Designing a nanobody against a Bacteroidia acyl carrier protein

One glutamate stands out on this acyl carrier protein from Bacteroidia: it carries its negative charge on a helix, with a phenylalanine, a histidine and two tyrosines nearby. The binder that addresses it is a nanobody of 113 residues. All structures and outcomes here come from computation, so the effects are plausible predictions that no experiment has checked.

Target sequence: MKYIENKFSRIFRYMGIFDHEIYSKASFKKDYEFNDFQFACLVFYIEKYFNVNISPEDYIHLDTVENTIEFVHCKLK

Starting nanobody: EVQLVESGGGVVQPGGSLRLSCVASRIISTRRVRAWYRQTPGNQRDWLATIFREDEIRYADSVKGRFTVSRDNAKNTVYLQMNSLRPEDTALYYCRDSRSTYWGQGTLVTVSS

Predicted complex (target, then binder):
Amino acid sequence: MKYIENKFSRIFRYMGIFDHEIYSKASFKKDYEFNDFQFACLVFYIEKYFNVNISPEDYIHLDTVENTIEFVHCKLK
Amino acid sequence: EVQLVESGGGVVQPGGSLRLSCVASRIISTRRVRAWYRQTPGNQRDWLATIFREDEIRYADSVKGRFTVSRDNAKNTVYLQMNSLRPEDTALYYCRDSRSTYWGQGTLVTVSS
Repeated sequence: MKYIENKFSRIFRYMGIFDHEIYSKASFKKDYEFNDFQFACLVFYIEKYFNVNISPEDYIHLDTVENTIEFVHCKLK
Repeated sequence: EVQLVESGGGVVQPGGSLRLSCVASRIISTRRVRAWYRQTPGNQRDWLATIFREDEIRYADSVKGRFTVSRDNAKNTVYLQMNSLRPEDTALYYCRDSRSTYWGQGTLVTVSS
């Protein structure tokens, strides 16, 4: 979990979100106002840094910080 | 890109109060996350507080109970109310929108006897 959380912290910094601006229940759409492009950037960084593929049918699971971290954690098991 | 302008800094005695303002250069959604930081010369910026949507707020332990964040969406402004000020609160204070690329100029708070 710490390995995954550290990589997410780096991803969020690339997207302009500092560690203390992150809350586990925060919604990318509602709290950070991600548009479609920014969500696509998030998916790209996750796929790149974790070496995973995320199909469009799984995008509904990437709604909050905690759900996204849990999704990636499950992918890596 | 939204520019944020900090204001309200000044000189105050220990135990005093100041209210800082963070005004966005244009109207932005009330849902945007905003945060307050401060910096002393030669040090990294320290996080103080973050306001999330629906006015959920988190504070650093060093300021909890003394500093209060509030938001006026009609004025596109976030405030930092600083009470019971101490000399160690002397710093340059910055506001961030979670989507901001750059730091503003900040507003200087000096707490001295």

Residues are numbered sequentially along each chain, not by an antibody scheme. The glutamate is target E21. At the start it meets binder V33 and A35 in CDR1, F52 in CDR2, R96 in CDR3 and Y37 in the framework. To one side, framework residues cover target F18 and H20. To the other, the binder's loops reach the target stretch from K30 to E33. Each round makes one or more swaps in the working design, the best so far, and is judged against it.

Round 1. R96W reduces predicted binding. The arginine, in CDR3, forms a salt bridge with target E21, donates a hydrogen bond to the backbone of target G16 and lies against target F18. Tryptophan could in principle stack on a phenylalanine, but it is rigid, bulky and uncharged. The variant has no reliable binding pose, and the starting design is kept.

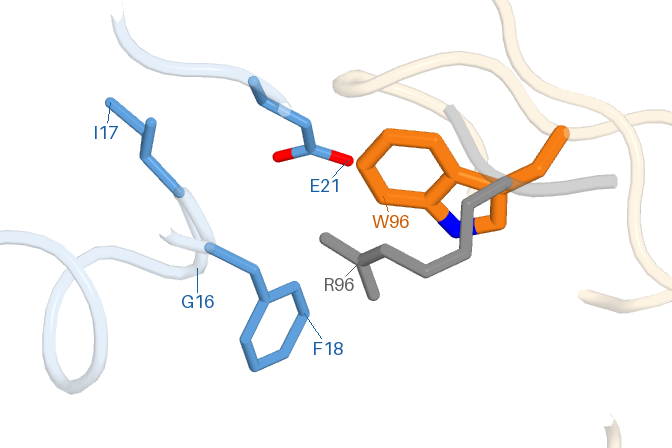
R96W near target G16, F18 and E21, with the old side chain in gray, the new one in orange and target residues in blue. The close-ups each come from a single predicted structure, whose polar contacts are dashed; the text counts only contacts that most of the models share.

Round 2. With R32K+A35E+E56L, predicted binding is reduced. In CDR1, R32 pairs with target E33 and A35 fits against target E21, while E56 in CDR2 only grazes target Y23. A glutamate at position 35 would bring like charges together, a plausible source of trouble. However, the variant cannot be placed with confidence, and no swap is tested separately. None is retained.

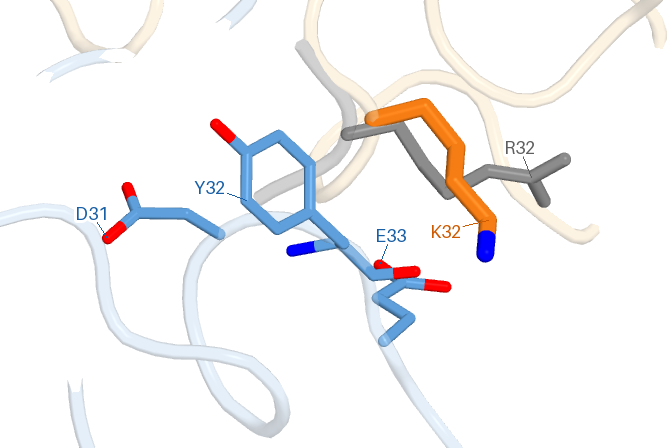
R32K, laid onto the earlier design's pose, beside target D31, Y32 and E33.

Round 3. R31H+R96N also lowers predicted binding. Binder R31, in CDR1, makes only glancing contact with target K30 and D31. Asparagine at position 96 can donate hydrogen bonds, but it lacks the reach and charge that arginine brings to target E21. That is the likelier cause, although the paired swaps and an uncertain pose leave it unproven. The working design stands.

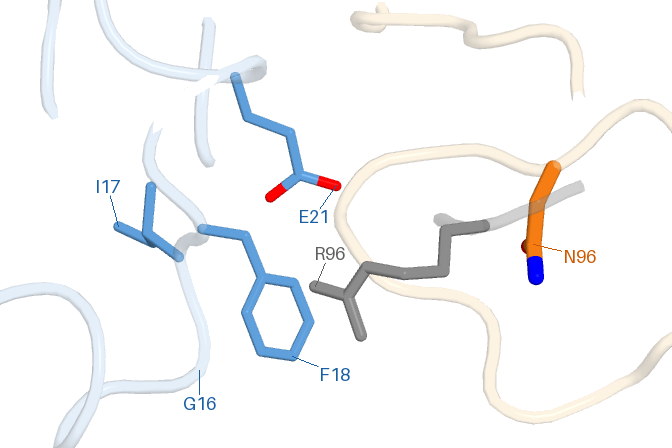
R96N with target G16, I17, F18 and E21.

Round 4. Predicted binding is reduced by R96M. Methionine is long and flexible, and could imitate the hydrocarbon part of arginine against target F18. It offers neither a charge for target E21 nor a side-chain donor for target G16. No convincing pose emerges, which suggests that greasy contact alone is not enough here. Arginine stays.

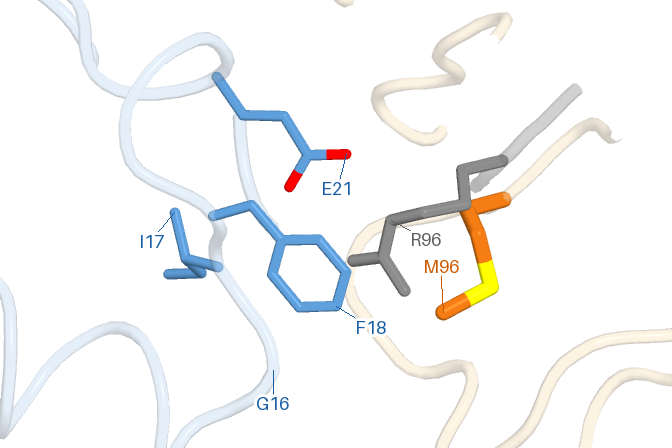
R96M among target G16, F18 and E21.

Round 5. R53Y improves predicted binding. The CDR2 arginine rests on target K30 and D31 and forms a salt bridge with the aspartate. Tyrosine gives up that bridge but keeps both packing contacts, and its backbone now hydrogen-bonds to target D31. Neighboring binder F52 also gains contact with D31. A closer fit of the loop may outweigh the lost charge pair. The swap enters the working design.

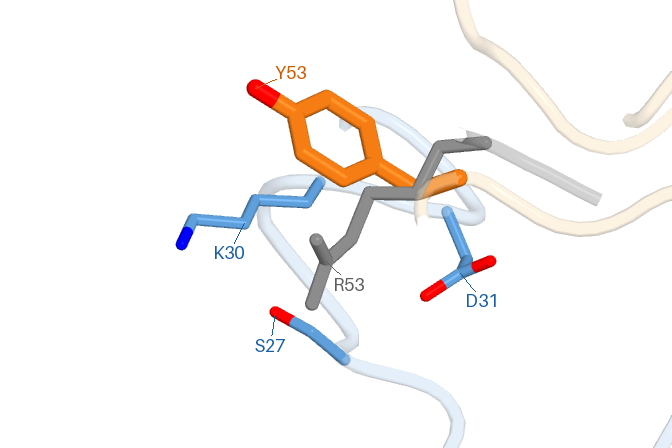
R53Y next to target S27, K30 and D31.

Round 6. R32N sharply reduces predicted binding. This time the CDR1 arginine is changed alone. It lies along target E33 and forms a salt bridge with it, and a short, neutral asparagine probably cannot replace either interaction. The variant's position on the target becomes uncertain, and R32 is kept.

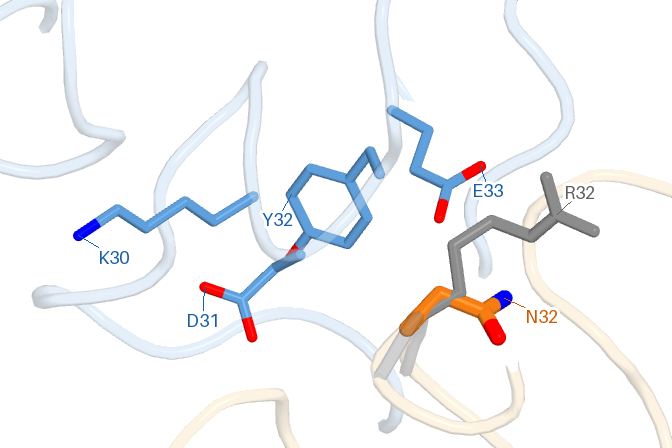
R32N facing target D31, Y32 and E33.

Round 7. Under F52Y, predicted binding is reduced. The CDR2 phenylalanine sits against target E21, I22, Y23 and D31. Tyrosine adds only a hydroxyl, but a ring with such close neighbors may have no room or hydrogen-bond partner for it. Without a dependable pose that remains an inference. The swap is dropped.

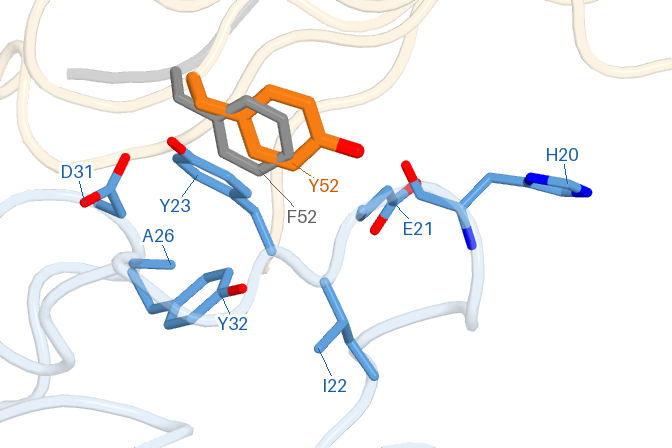
F52Y, superimposed on the earlier design's pose, with target E21, I22, Y23 and D31.

Round 8. R96V brings a large reduction in predicted binding, and no credible pose is found. Valine is short, branched and nonpolar, so it can supply neither the salt bridge to target E21 nor the side-chain hydrogen bond to target G16. Large, flexible and small hydrophobic residues have each fared worse here, pointing to a need for arginine's charged tip. The working design is unaltered.

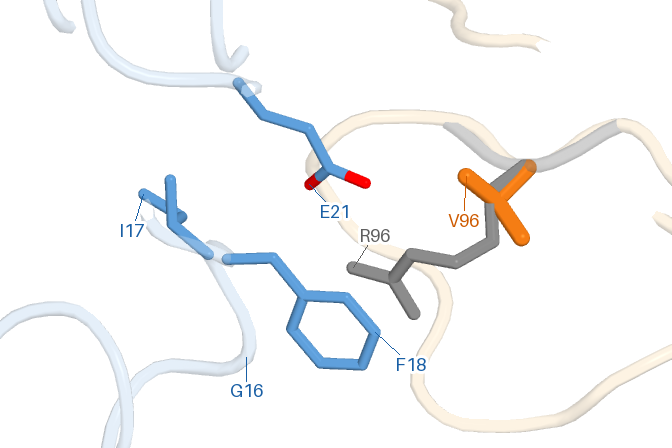
R96V, placed on the earlier design's pose, near target G16, F18 and E21.

Round 9. Predicted binding is improved by R58Q. The arginine, in CDR2, leans on target Y23, whereas glutamine only brushes target I22 and Y23. The design therefore gains while contact diminishes, which the contacts do not explain. Removing a long, charged side chain from the rim may relieve some cost. Q58 is carried forward.

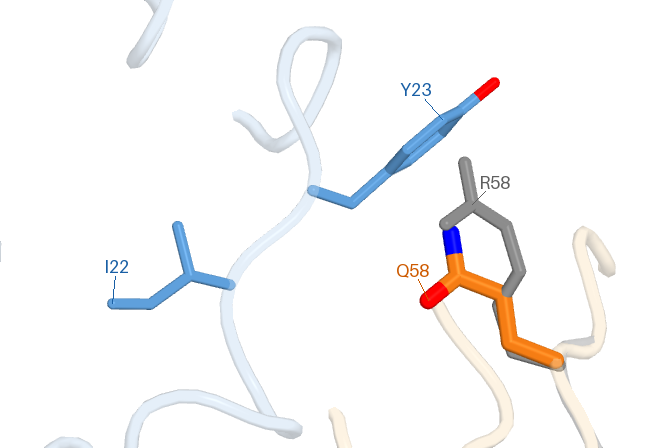
R58Q alongside target I22 and Y23.

Round 10. F52G+Y53R+E54R strongly reduces predicted binding. Glycine removes the ring that covers target E21, I22 and Y23, and makes CDR2 more flexible. Position 53 regains its original arginine, while E54, which lightly touches target K30, takes on the same charge as that lysine. The missing ring and charge repulsion are both reasonable suspects, but there is no trustworthy pose and the effects cannot be separated. The set is discarded.

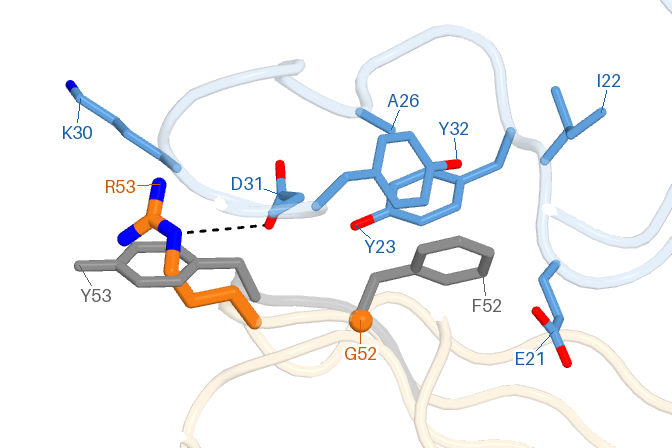
Y53R and F52G with target E21, I22, Y23, K30 and D31.

Round 11. Y53R+S98A+R99G improves predicted binding. Binder R53 recovers its salt bridge with target D31. In CDR3, S98 only skims the surface, whereas alanine settles against target E21 and Y32. R99 hydrogen-bonds to the backbone of target E33 and rests on target Q38; glycine instead uses its own backbone to bond with the backbone of target G16 and with Q38.

Elsewhere, binder R32 exchanges packing on target Y32 for a hydrogen bond to its backbone, and binder F52 and E56 lose packing on target I22 and Y23, respectively. Small residues may let CDR3 lie closer to the target, but the gain belongs to the combination, and all three swaps are adopted.

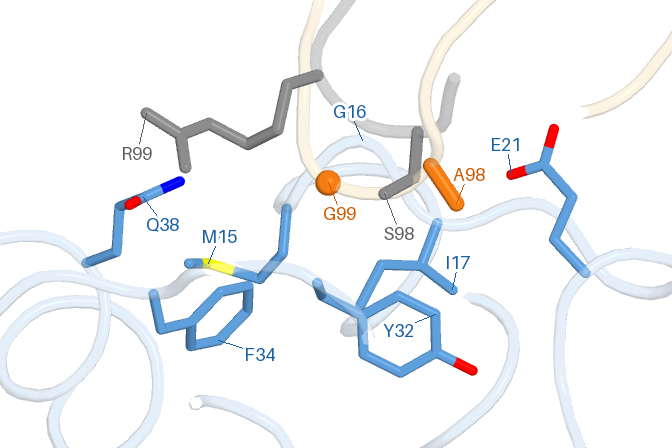
R99G and S98A near target G16, E21, Y32 and Q38.

Round 12. With S29Y+I57T, predicted binding is improved again. S29, in CDR1, makes faint contact with target E33, and the tyrosine has no lasting contact with the target. Neither does position 57 in CDR2, before or after. The contacts offer no explanation, though an indirect effect on loop shape is possible. Both swaps join the working design.

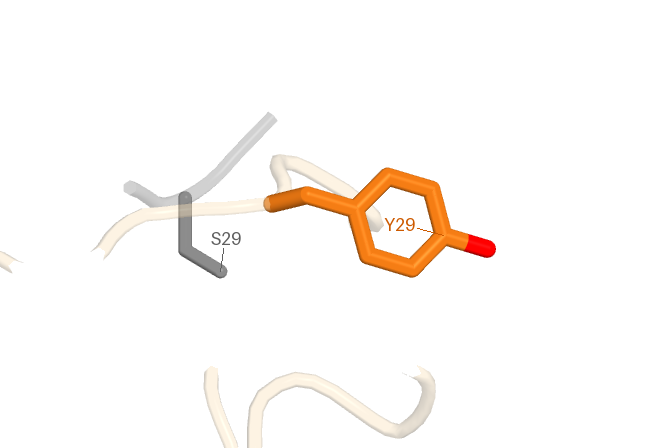
S29Y, with no target residue close enough to be drawn.

Round 13. V33L+T50S reduces predicted binding substantially. Binder V33 fits against target E21, D31 and Y32 and shares a backbone hydrogen bond with D31; leucine keeps only the E21 contact. In CDR2, T50 hydrogen-bonds to the backbone of target H20, which serine hardly reaches.

The changes spread further. Binder T30 and R32 lose hydrogen bonds to target E33 and Y32, respectively, and packing on target K30 passes from binder R53 to R31. The longer leucine may displace CDR1, but the serine could contribute too. Neither is kept.

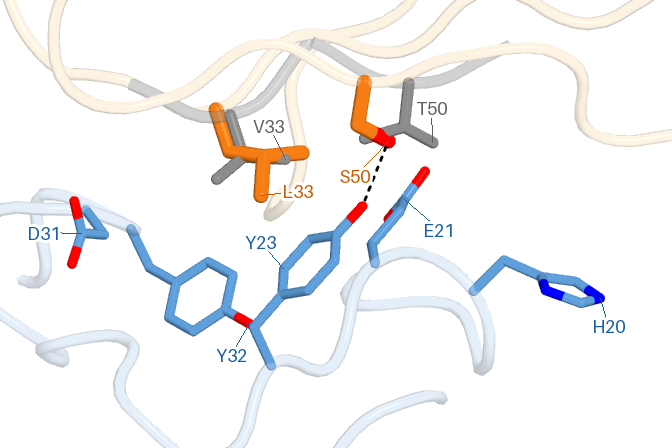
V33L and T50S with target H20, E21, D31 and Y32.

Round 14. F52Y, tried on the updated working design, reduces predicted binding. Here a pose is available: phenylalanine contacts both target E21 and Y23, while tyrosine retains only Y23. This is consistent with the hydroxyl shifting the ring away from the glutamate, and with the outcome of round 7. Phenylalanine remains.

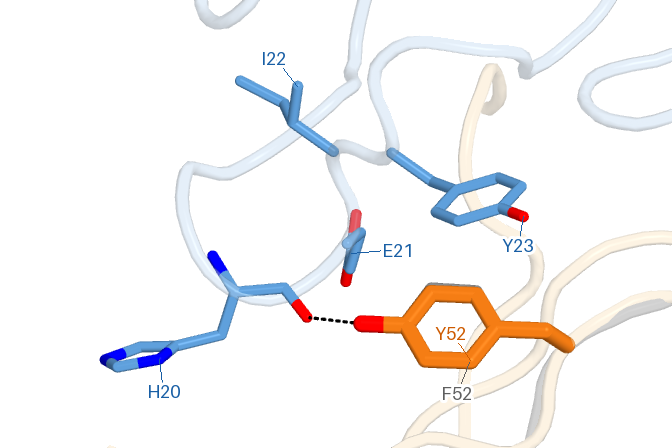
F52Y beside target H20, E21, I22 and Y23.

Round 15. Predicted binding is greatly reduced by R32K+R96L+G99R, and the pose is no longer well defined. Lysine preserves the charge facing target E33 but has fewer donors than R32, which also bonds to the backbone of target Y32. Leucine removes the charge facing target E21. Arginine restores bulk where G99 approaches target G16 and Q38. The earlier single swaps make position 96 a strong suspect, though any of these could contribute. All are rejected.

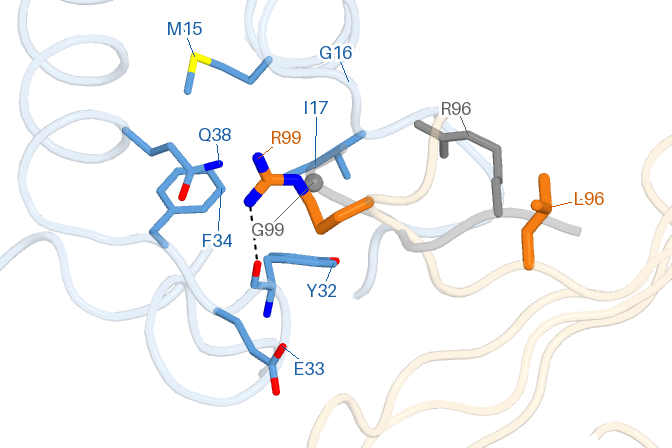
G99R and R96L near target G16, Y32, E33 and Q38.

Round 16. T30S leaves predicted binding essentially unchanged. Threonine and serine both hydrogen-bond from CDR1 to target E33. They share a hydroxyl, so threonine's extra methyl group appears to matter little. With nothing gained, the working design keeps T30.

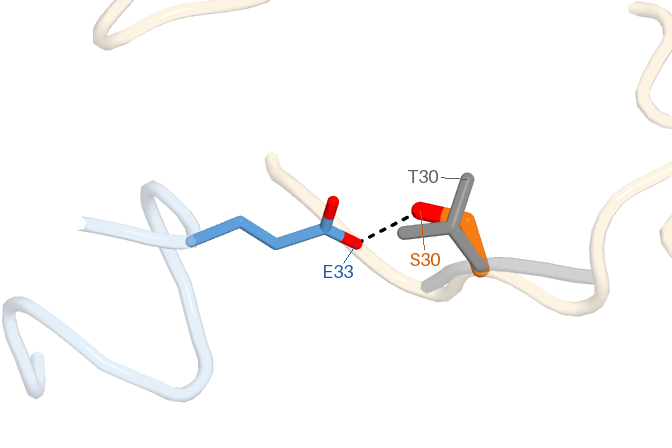
T30S and target E33.

Round 17. A98I causes a steep reduction in predicted binding. Alanine's methyl group is tucked against target E21 and Y32, and the variant yields no secure pose. Both serine and alanine have been accommodated here, so the larger, branched isoleucine probably exceeds the available space. Alanine is retained.

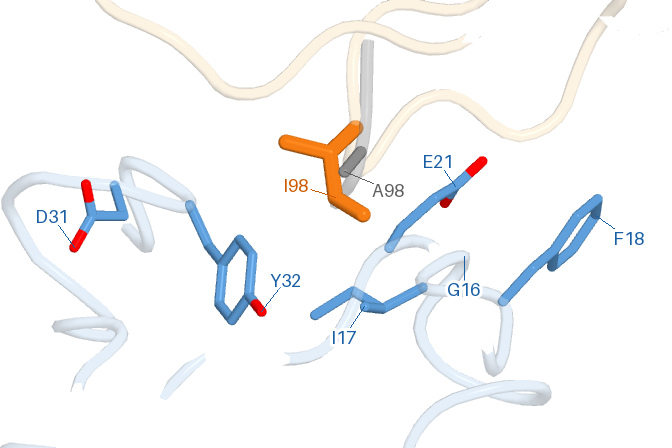
A98I among target G16, E21, D31 and Y32.

Round 18. Predicted binding is about the same with Q58S. Glutamine now just grazes target H20, and serine makes no persistent contact. Either neutral polar residue seems adequate at this edge of the interface, where direct contact apparently adds little. Q58 stays.

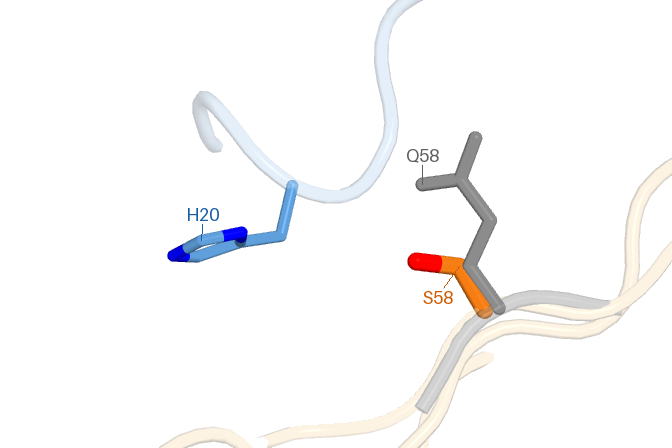
Q58S near target H20.

Round 19. R96G+D97T markedly reduces predicted binding. Glycine removes the entire side chain that engages target G16, F18 and E21, whereas binder D97 has only a marginal contact with G16. The variant cannot be confidently positioned. Loss of the arginine is the likely cause, although an effect of threonine on CDR3 cannot be excluded. Neither swap is carried forward.

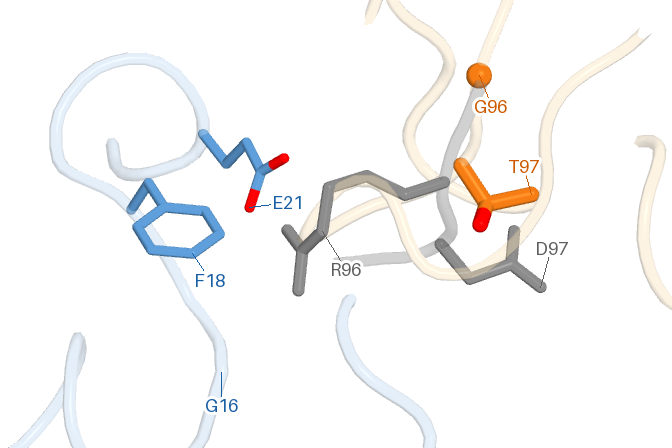
R96G and D97T with target G16, F18 and E21.

The best design overall is the one reached in round 12. It differs from the start by S29Y+I57T+R58Q+S98A+R99G, with position 53 back at arginine. Its predicted binding is much improved over the start, and its interface is modelled with confidence.

Final nanobody: EVQLVESGGGVVQPGGSLRLSCVASRIIYTRRVRAWYRQTPGNQRDWLATIFREDETQYADSVKGRFTVSRDNAKNTVYLQMNSLRPEDTALYYCRDAGSTYWGQGTLVTVSS

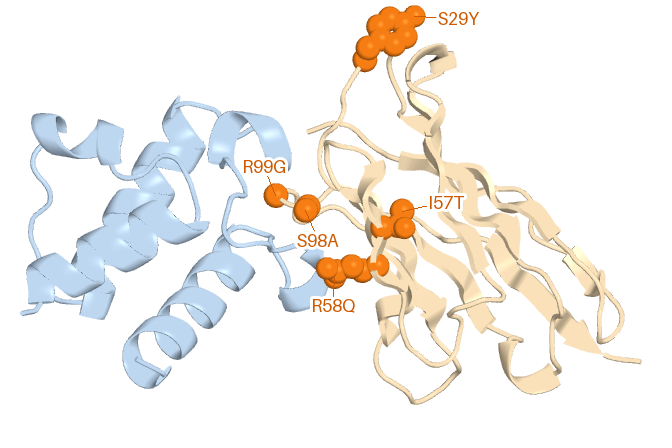
The whole final complex, with the target in pale blue, the binder in pale orange and side chains that differ from the start as orange spheres.

The predictions favor a binder that meets the target's glutamates with arginines. Binder R96 pairs with target E21 while engaging G16 and F18, and binder R32 pairs with target E33. Every variant that replaces either one has reduced predicted binding. The salt bridge to target D31 appears more negotiable, since both arginine and tyrosine serve at position 53.

Around target E21, the predictions favor a close fit: phenylalanine at binder position 52, small residues at 35 and 98, and V33 together with T50. Glycine at 99, adopted alongside A98, offers backbone hydrogen bonds to target G16 and Q38. Framework Y37, W47 and W103 supply aromatic surfaces for target F18 and H20, and Y37 also hydrogen-bonds to E21, though none of these is varied. At the rim, either threonine or serine suits position 30, and a neutral polar residue suits 58. Y29 and T57 are favored as a pair, for no evident reason at the interface.

The changes to avoid, on these predictions, are removing the charge at binder position 32 or 96, adding a hydroxyl to F52 and putting a bulky side chain at 98. A larger residue at 33 and an acidic one at 35 are also suspect, though each is seen only in combination.